The target is MTBMA_c00490, an uncharacterized protein from Methanothermobacter marburgensis, or possibly one domain of it.

Target sequence: MEVFDMKSFLGDEVIVRQSSGYSCGPAALATVLRNLGVHCSEAELAELAGTDESGTTMYGLILAATSKGVSARGVRMEISDLRRNHIAFVRYGDTAHYTVVLSVDDRNITLADPAMGRIRIRRDIFSKIFTGNVLVVEREED

The site is an exposed strand of the target, flanked by hydrophobic side chains and several arginines. An 88-residue minibinder pairs its own third strand with it through backbone hydrogen bonds.

Starting binder: MSKAKGHEEMGIDPELDVKKIIIKRLNEDGSWAVQLRIVPADAEDEEEDPLLEITKQVKSKEEADEVVEEFLERYAGGQIPGITVEIE

Folding the sequences together gives this model.
Amino acid sequence: MEVFDMKSFLGDEVIVRQSSGYSCGPAALATVLRNLGVHCSEAELAELAGTDESGTTMYGLILAATSKGVSARGVRMEISDLRRNHIAFVRYGDTAHYTVVLSVDDRNITLADPAMGRIRIRRDIFSKIFTGNVLVVEREED
Amino acid sequence: MSKAKGHEEMGIDPELDVKKIIIKRLNEDGSWAVQLRIVPADAEDEEEDPLLEITKQVKSKEEADEVVEEFLERYAGGQIPGITVEIE
Repeated sequence: MEVFDMKSFLGDEVIVRQSSGYSCGPAALATVLRNLGVHCSEAELAELAGTDESGTTMYGLILAATSKGVSARGVRMEISDLRRNHIAFVRYGDTAHYTVVLSVDDRNITLADPAMGRIRIRRDIFSKIFTGNVLVVEREED
Repeated sequence: MSKAKGHEEMGIDPELDVKKIIIKRLNEDGSWAVQLRIVPADAEDEEEDPLLEITKQVKSKEEADEVVEEFLERYAGGQIPGITVEIE
């Protein structure tokens, strides 16, 4: 059974859920690209990014995004720098993971997470899992 | 010595006493939402945000029941009655 986009319809948010334990990068990128108005599937992005059982490198995700006509770059950030559609690199225990920022406020961060769905987490808790590495994806015309 | 690792893998101090709440609800469009909330056990302010809140959307009641079982298995490591299941 193929895992489809599980839509969260409390508004306009769509979360692309990862289809395997190692496809969080392509799924996160698919979510962000959809928010930017770019249609593509997790599977297409996984192929473009070189995703395998070890996961996806940030460089691979940059190449996939560029192939879809958007700019992408890896940046180090503090939590206060995070904005909607940033893809944060985090660690859940020993597992490296990509997750999409939906919003940041004074106390909480809300995430569109490829593995877990919608997460709301305290900033001080998120600081313990956030690596500081972020993939920034932008439409150049915007 | 090991404790249940679900919430600690998300950055929550394993020594913190917490209450875990699982809510299953039917959405207006016929899909289902299952939400896990983790709050400090001594939280008294009803307006205080949870430490962690995870919401999964699924298409059917059967899938929602599976998510409830997943949350129980992953986050219920030996904590009874630290888990509350509510249906809305």

All structures and outcomes here are computed rather than measured. Mutations always refer to the binder, and each design is built on the current lead, initially the starting binder.

## Design 1

Binder Pro50, in the loop before strand 3, only grazes target Asn108, Arg120 and Arg122. What does P50L do?

Result: Predicted binding is improved, and this design becomes the current lead. Leu50 rests against target Arg120, which also gains a salt bridge with binder Glu47. Removing proline's backbone constraint may help the loop settle.

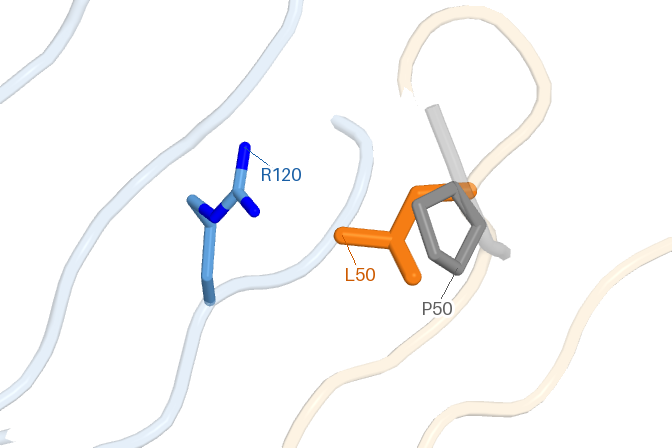
P50L beside target Arg120, with the old side chain gray, the new one orange and the target blue. Here and below, any dashes link polar atoms that lie close in one sampled model; only those that persist from model to model count as bonds in the text.

## Design 2

Binder Glu53, in strand 3, meets target Arg120 through a backbone hydrogen bond, packing and a salt bridge. Terminal Glu88 touches target Met6. How does E53Y+E88I fare?

Result: It is expected to be a far weaker binder and is dropped. The model cannot place it reliably. Tyrosine may fit poorly in the paired strand, but the two mutations cannot be judged separately.

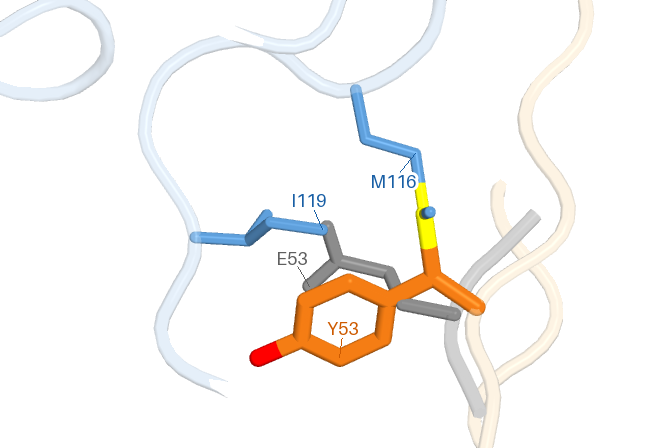
E53Y near target Met116 and Ile119, with the old binder overlaid on the new pose.

## Design 3

In binder strand 3, Leu52 lies against target Ile121, and Ile54 against target Met116. What follows from L52D+I54F?

Result: The design is far less likely to bind, by the model, and the lead stands. No dependable pose emerges. Burying aspartate's charge or crowding in a phenyl ring could each disrupt this hydrophobic face.

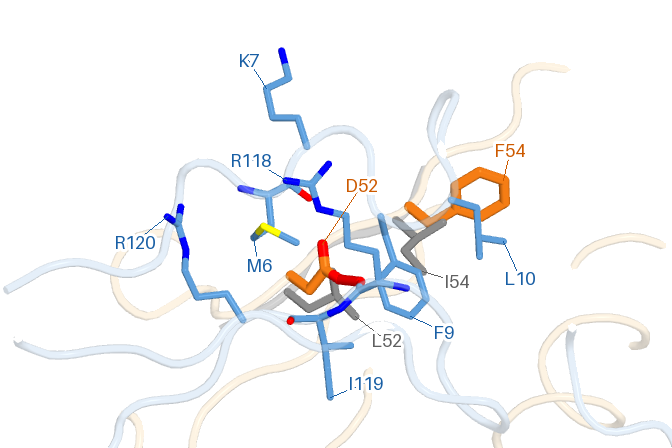
L52D+I54F near target Phe9, Leu10 and Arg118 to Arg120, with the old binder overlaid on the new pose.

## Design 4

Binder Met10, in helix 1, contacts target Tyr92 and Met116, while Leu50 touches target Arg120. What happens with M10D+L50P?

Result: Predicted binding is greatly reduced, so neither mutation is kept. Asp10 has no lasting partner, and the pose shifts, losing contacts with target Gly93 and Ile125, although Pro50 touches Arg120. Aspartate probably suits this hydrophobic patch poorly, but undoing P50L may also contribute.

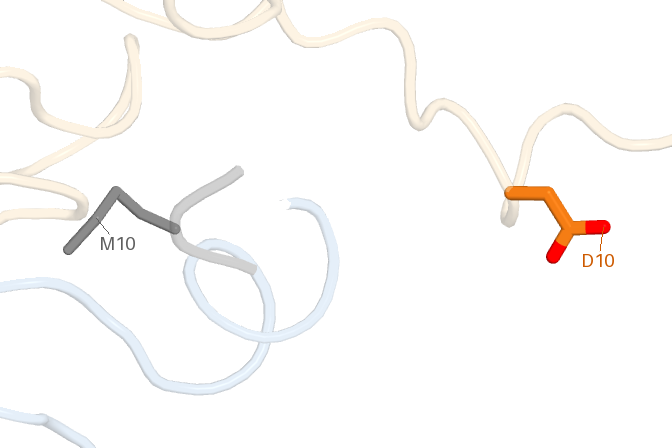
M10D, with the old binder overlaid on the new pose and no target residue close enough to draw.

## Design 5

Binder Lys56, in strand 3, leans on target Met116 near the like charge of target Arg17. Does K56I change the prediction?

Result: Predicted binding is essentially unchanged, and the lead keeps lysine. Ile56 still touches Met116, so the charge repulsion it removes may have cost little.

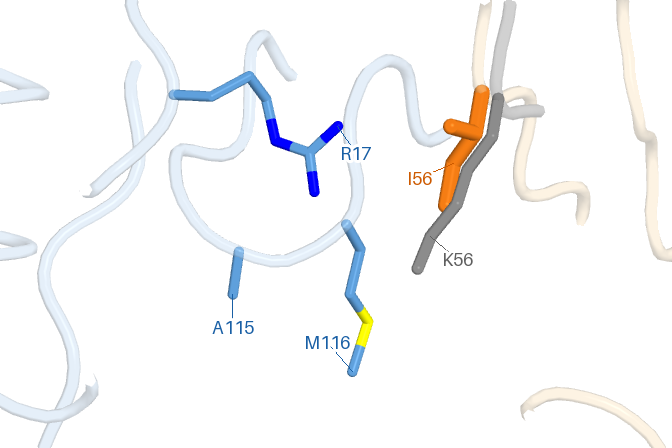
K56I with target Arg17, Ala115 and Met116.

## Design 6

Binder loop residue Glu48 touches target Arg107. Thr55, in strand 3, contacts target Phe9 and pairs with the backbone of target Arg118. Tyr75, in helix 2, skims target Met116. What about E48Y+T55L+Y75V?

Result: The combination is predicted to destabilize the complex severely and is discarded. Tyr48 hydrogen-bonds to Arg107, and Leu55 keeps its pairing while touching target Leu10 and Arg118. However, Val75 has no stable contact, and some packing against target Ile125 and Arg120 disappears. These losses may outweigh the gains, though no single mutation can be blamed.

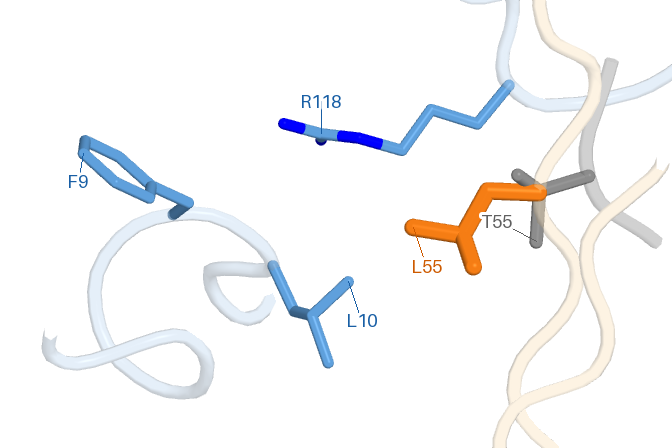
T55L with target Phe9, Leu10 and Arg118.

## Design 7

Binder Arg25, in strand 1, lies against target Met6 and Phe9, and Ala33, in strand 2, also meets Phe9. Where does R25Y+A33N rank?

Result: It scores about level with the current lead, which stays. Neither new residue holds a target contact, suggesting that this peripheral packing matters little.

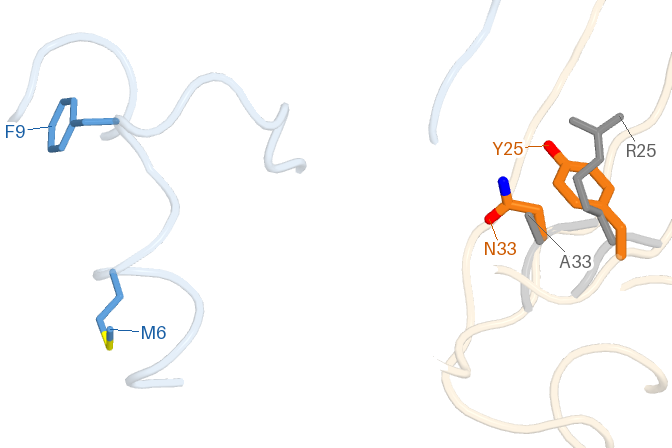
R25Y+A33N with target Met6 and Phe9.

## Design 8

Binder Met10 touches target Tyr92 and Met116, while binder Glu48 and Glu88 touch target Arg107 and Met6, respectively. What does M10F+E48T+E88Q do?

Result: Predicted binding hardly moves, and the lead is retained. Phe10 keeps the Tyr92 contact, Thr48 keeps Arg107, and Gln88 brushes target Lys7. Binder position 10 apparently accepts another large hydrophobic side chain.

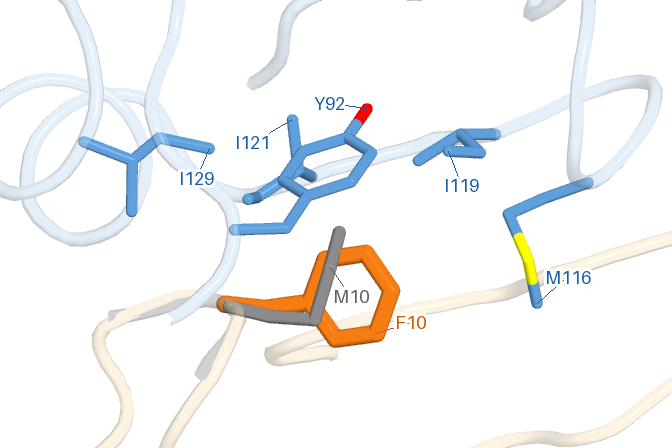
M10F with target Tyr92, Met116, Ile119, Ile121 and Ile129.

## Design 9

Binder loop residue Asp17 has no regular target partner, Lys56 sits by target Met116 and Arg17, and Glu88 touches target Met6. How does D17E+K56R+E88R compare?

Result: It scores slightly above the current lead and replaces it. Arg56 lies against both Arg17 and Met116 and hydrogen-bonds to the Met116 backbone, while Glu17 and Arg88 make no lasting target contact. Arginine's broad, hydrogen-donating tip plausibly helps despite the neighboring positive charge, but K56R is not tested alone.

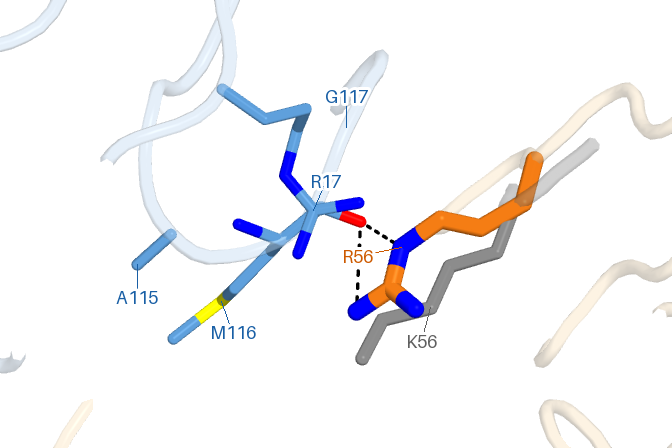
K56R with target Arg17, Ala115, Met116 and Gly117.

## Design 10

Binder Lys20, in strand 1, makes no consistent target contact. What is the effect of K20L?

Result: The design is about as likely to bind as the lead, by the model, and is not adopted. Leu20 also lacks a target partner, which probably explains the tie.

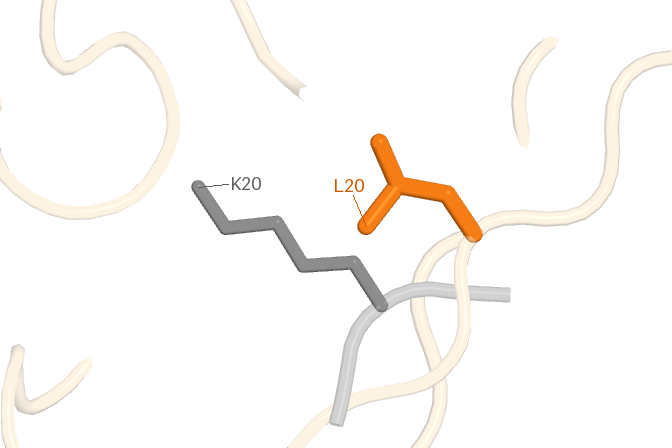
K20L, with no target residue close enough to draw.

## Design 11

Binder Tyr75 now rests on target Met116, while Lys20 remains off the interface. How does K20L+Y75F fare?

Result: It is expected to be a slightly stronger binder and becomes the current lead. Phe75 keeps the Met116 contact and binder Arg74 joins it, although Leu50 no longer lies against target Arg120. Because K20L alone is neutral, Y75F is the likelier cause, perhaps because a ring without a hydroxyl better suits methionine.

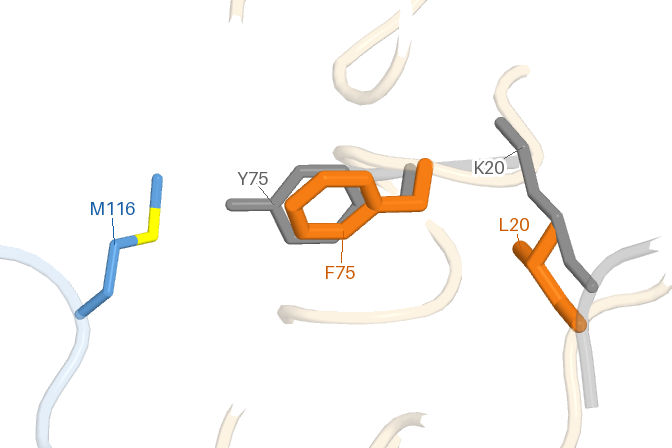
K20L+Y75F with target Met116.

## Design 12

In strand 3, binder Leu51 pairs with the backbone of target Arg122 and touches target Ile125. Glu53 has its backbone bond, packing and salt bridge with target Arg120. What does L51I+E53S change?

Result: Predicted binding stays about the same, as does the lead. Ile51 reproduces leucine's contacts, while Ser53 keeps only the backbone bond. Strand pairing therefore seems more important here than the salt bridge, whose loss alone is unlikely to explain Design 2.

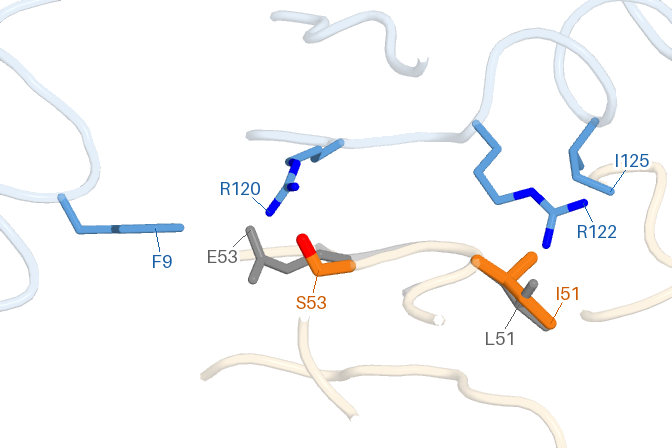
L51I+E53S with target Phe9, Arg120, Arg122 and Ile125.

## Design 13

Binder Glu9, in helix 1, shares a backbone hydrogen bond with target Gly93. In the binder's loop, Glu47 forms a salt bridge with target Arg120, and Glu48 grazes target Arg107. What follows from E9M+E47N+E48T?

Result: The design roughly ties with the lead and is set aside. Met9 keeps the backbone bond and touches target Tyr92, Asn47 loses the salt bridge, and Thr48 makes a backbone hydrogen bond to Arg107. These charges appear dispensable, unless gains mask losses.

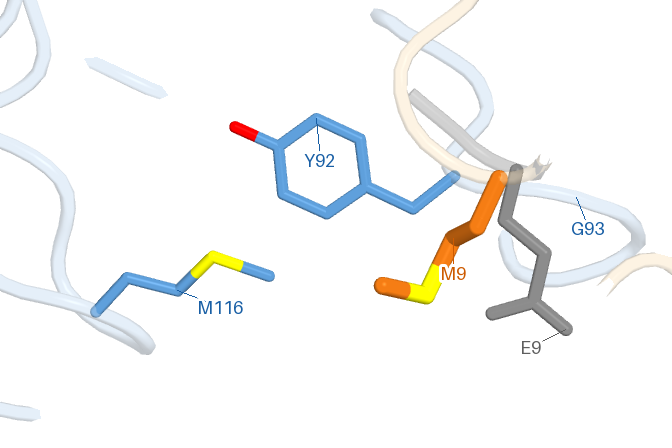
E9M with target Tyr92, Gly93 and Met116.

## Design 14

Binder Ser60 sits in a loop without a persistent target contact. Does S60T matter?

Result: Predicted binding is effectively unchanged, and serine stays. Thr60 does not engage the target either, so its extra methyl group probably has little to offer.

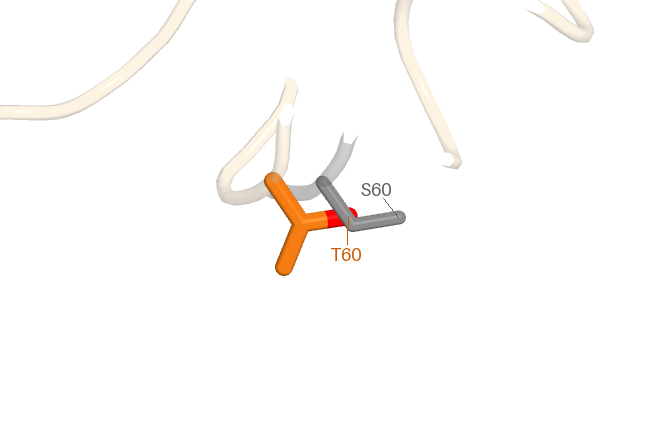
S60T, with no target residue close enough to draw.

## The overall best design

Design 11 ranks best. It carries D17E+K20L+P50L+K56R+Y75F+E88R and is expected to be a far stronger binder than the start, with a confidently predicted interface.

Final binder: MSKAKGHEEMGIDPELEVKLIIIKRLNEDGSWAVQLRIVPADAEDEEEDLLLEITRQVKSKEEADEVVEEFLERFAGGQIPGITVEIR

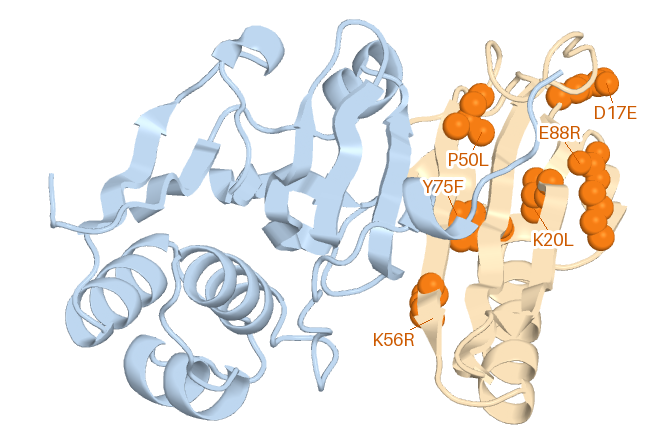
The final complex, with the target pale blue, the binder pale orange and side chains that differ from the start as orange spheres.

## What this target wants

The predictions favor a binder strand whose positions 51, 53 and 55 pair with the backbone of target Arg122, Arg120 and Arg118. Around it they favor hydrophobic side chains: binder Leu52 against target Ile121, Ile12 and Leu51 against target Ile125, and methionine or phenylalanine at position 10 against target Tyr92. Target Met116 is a hub, surrounded by binder Ile54, Arg56, Arg74 and Phe75. Leucine is preferred to proline at binder position 50 and, slightly, phenylalanine to tyrosine at 75. Individual salt bridges to target Arg120 appear optional.

The predictions argue against aspartate at hydrophobic binder positions 10 and 52, bulkier side chains at 53 to 55, and a small one at 75. Each of these cautions comes from combined mutations and so remains tentative.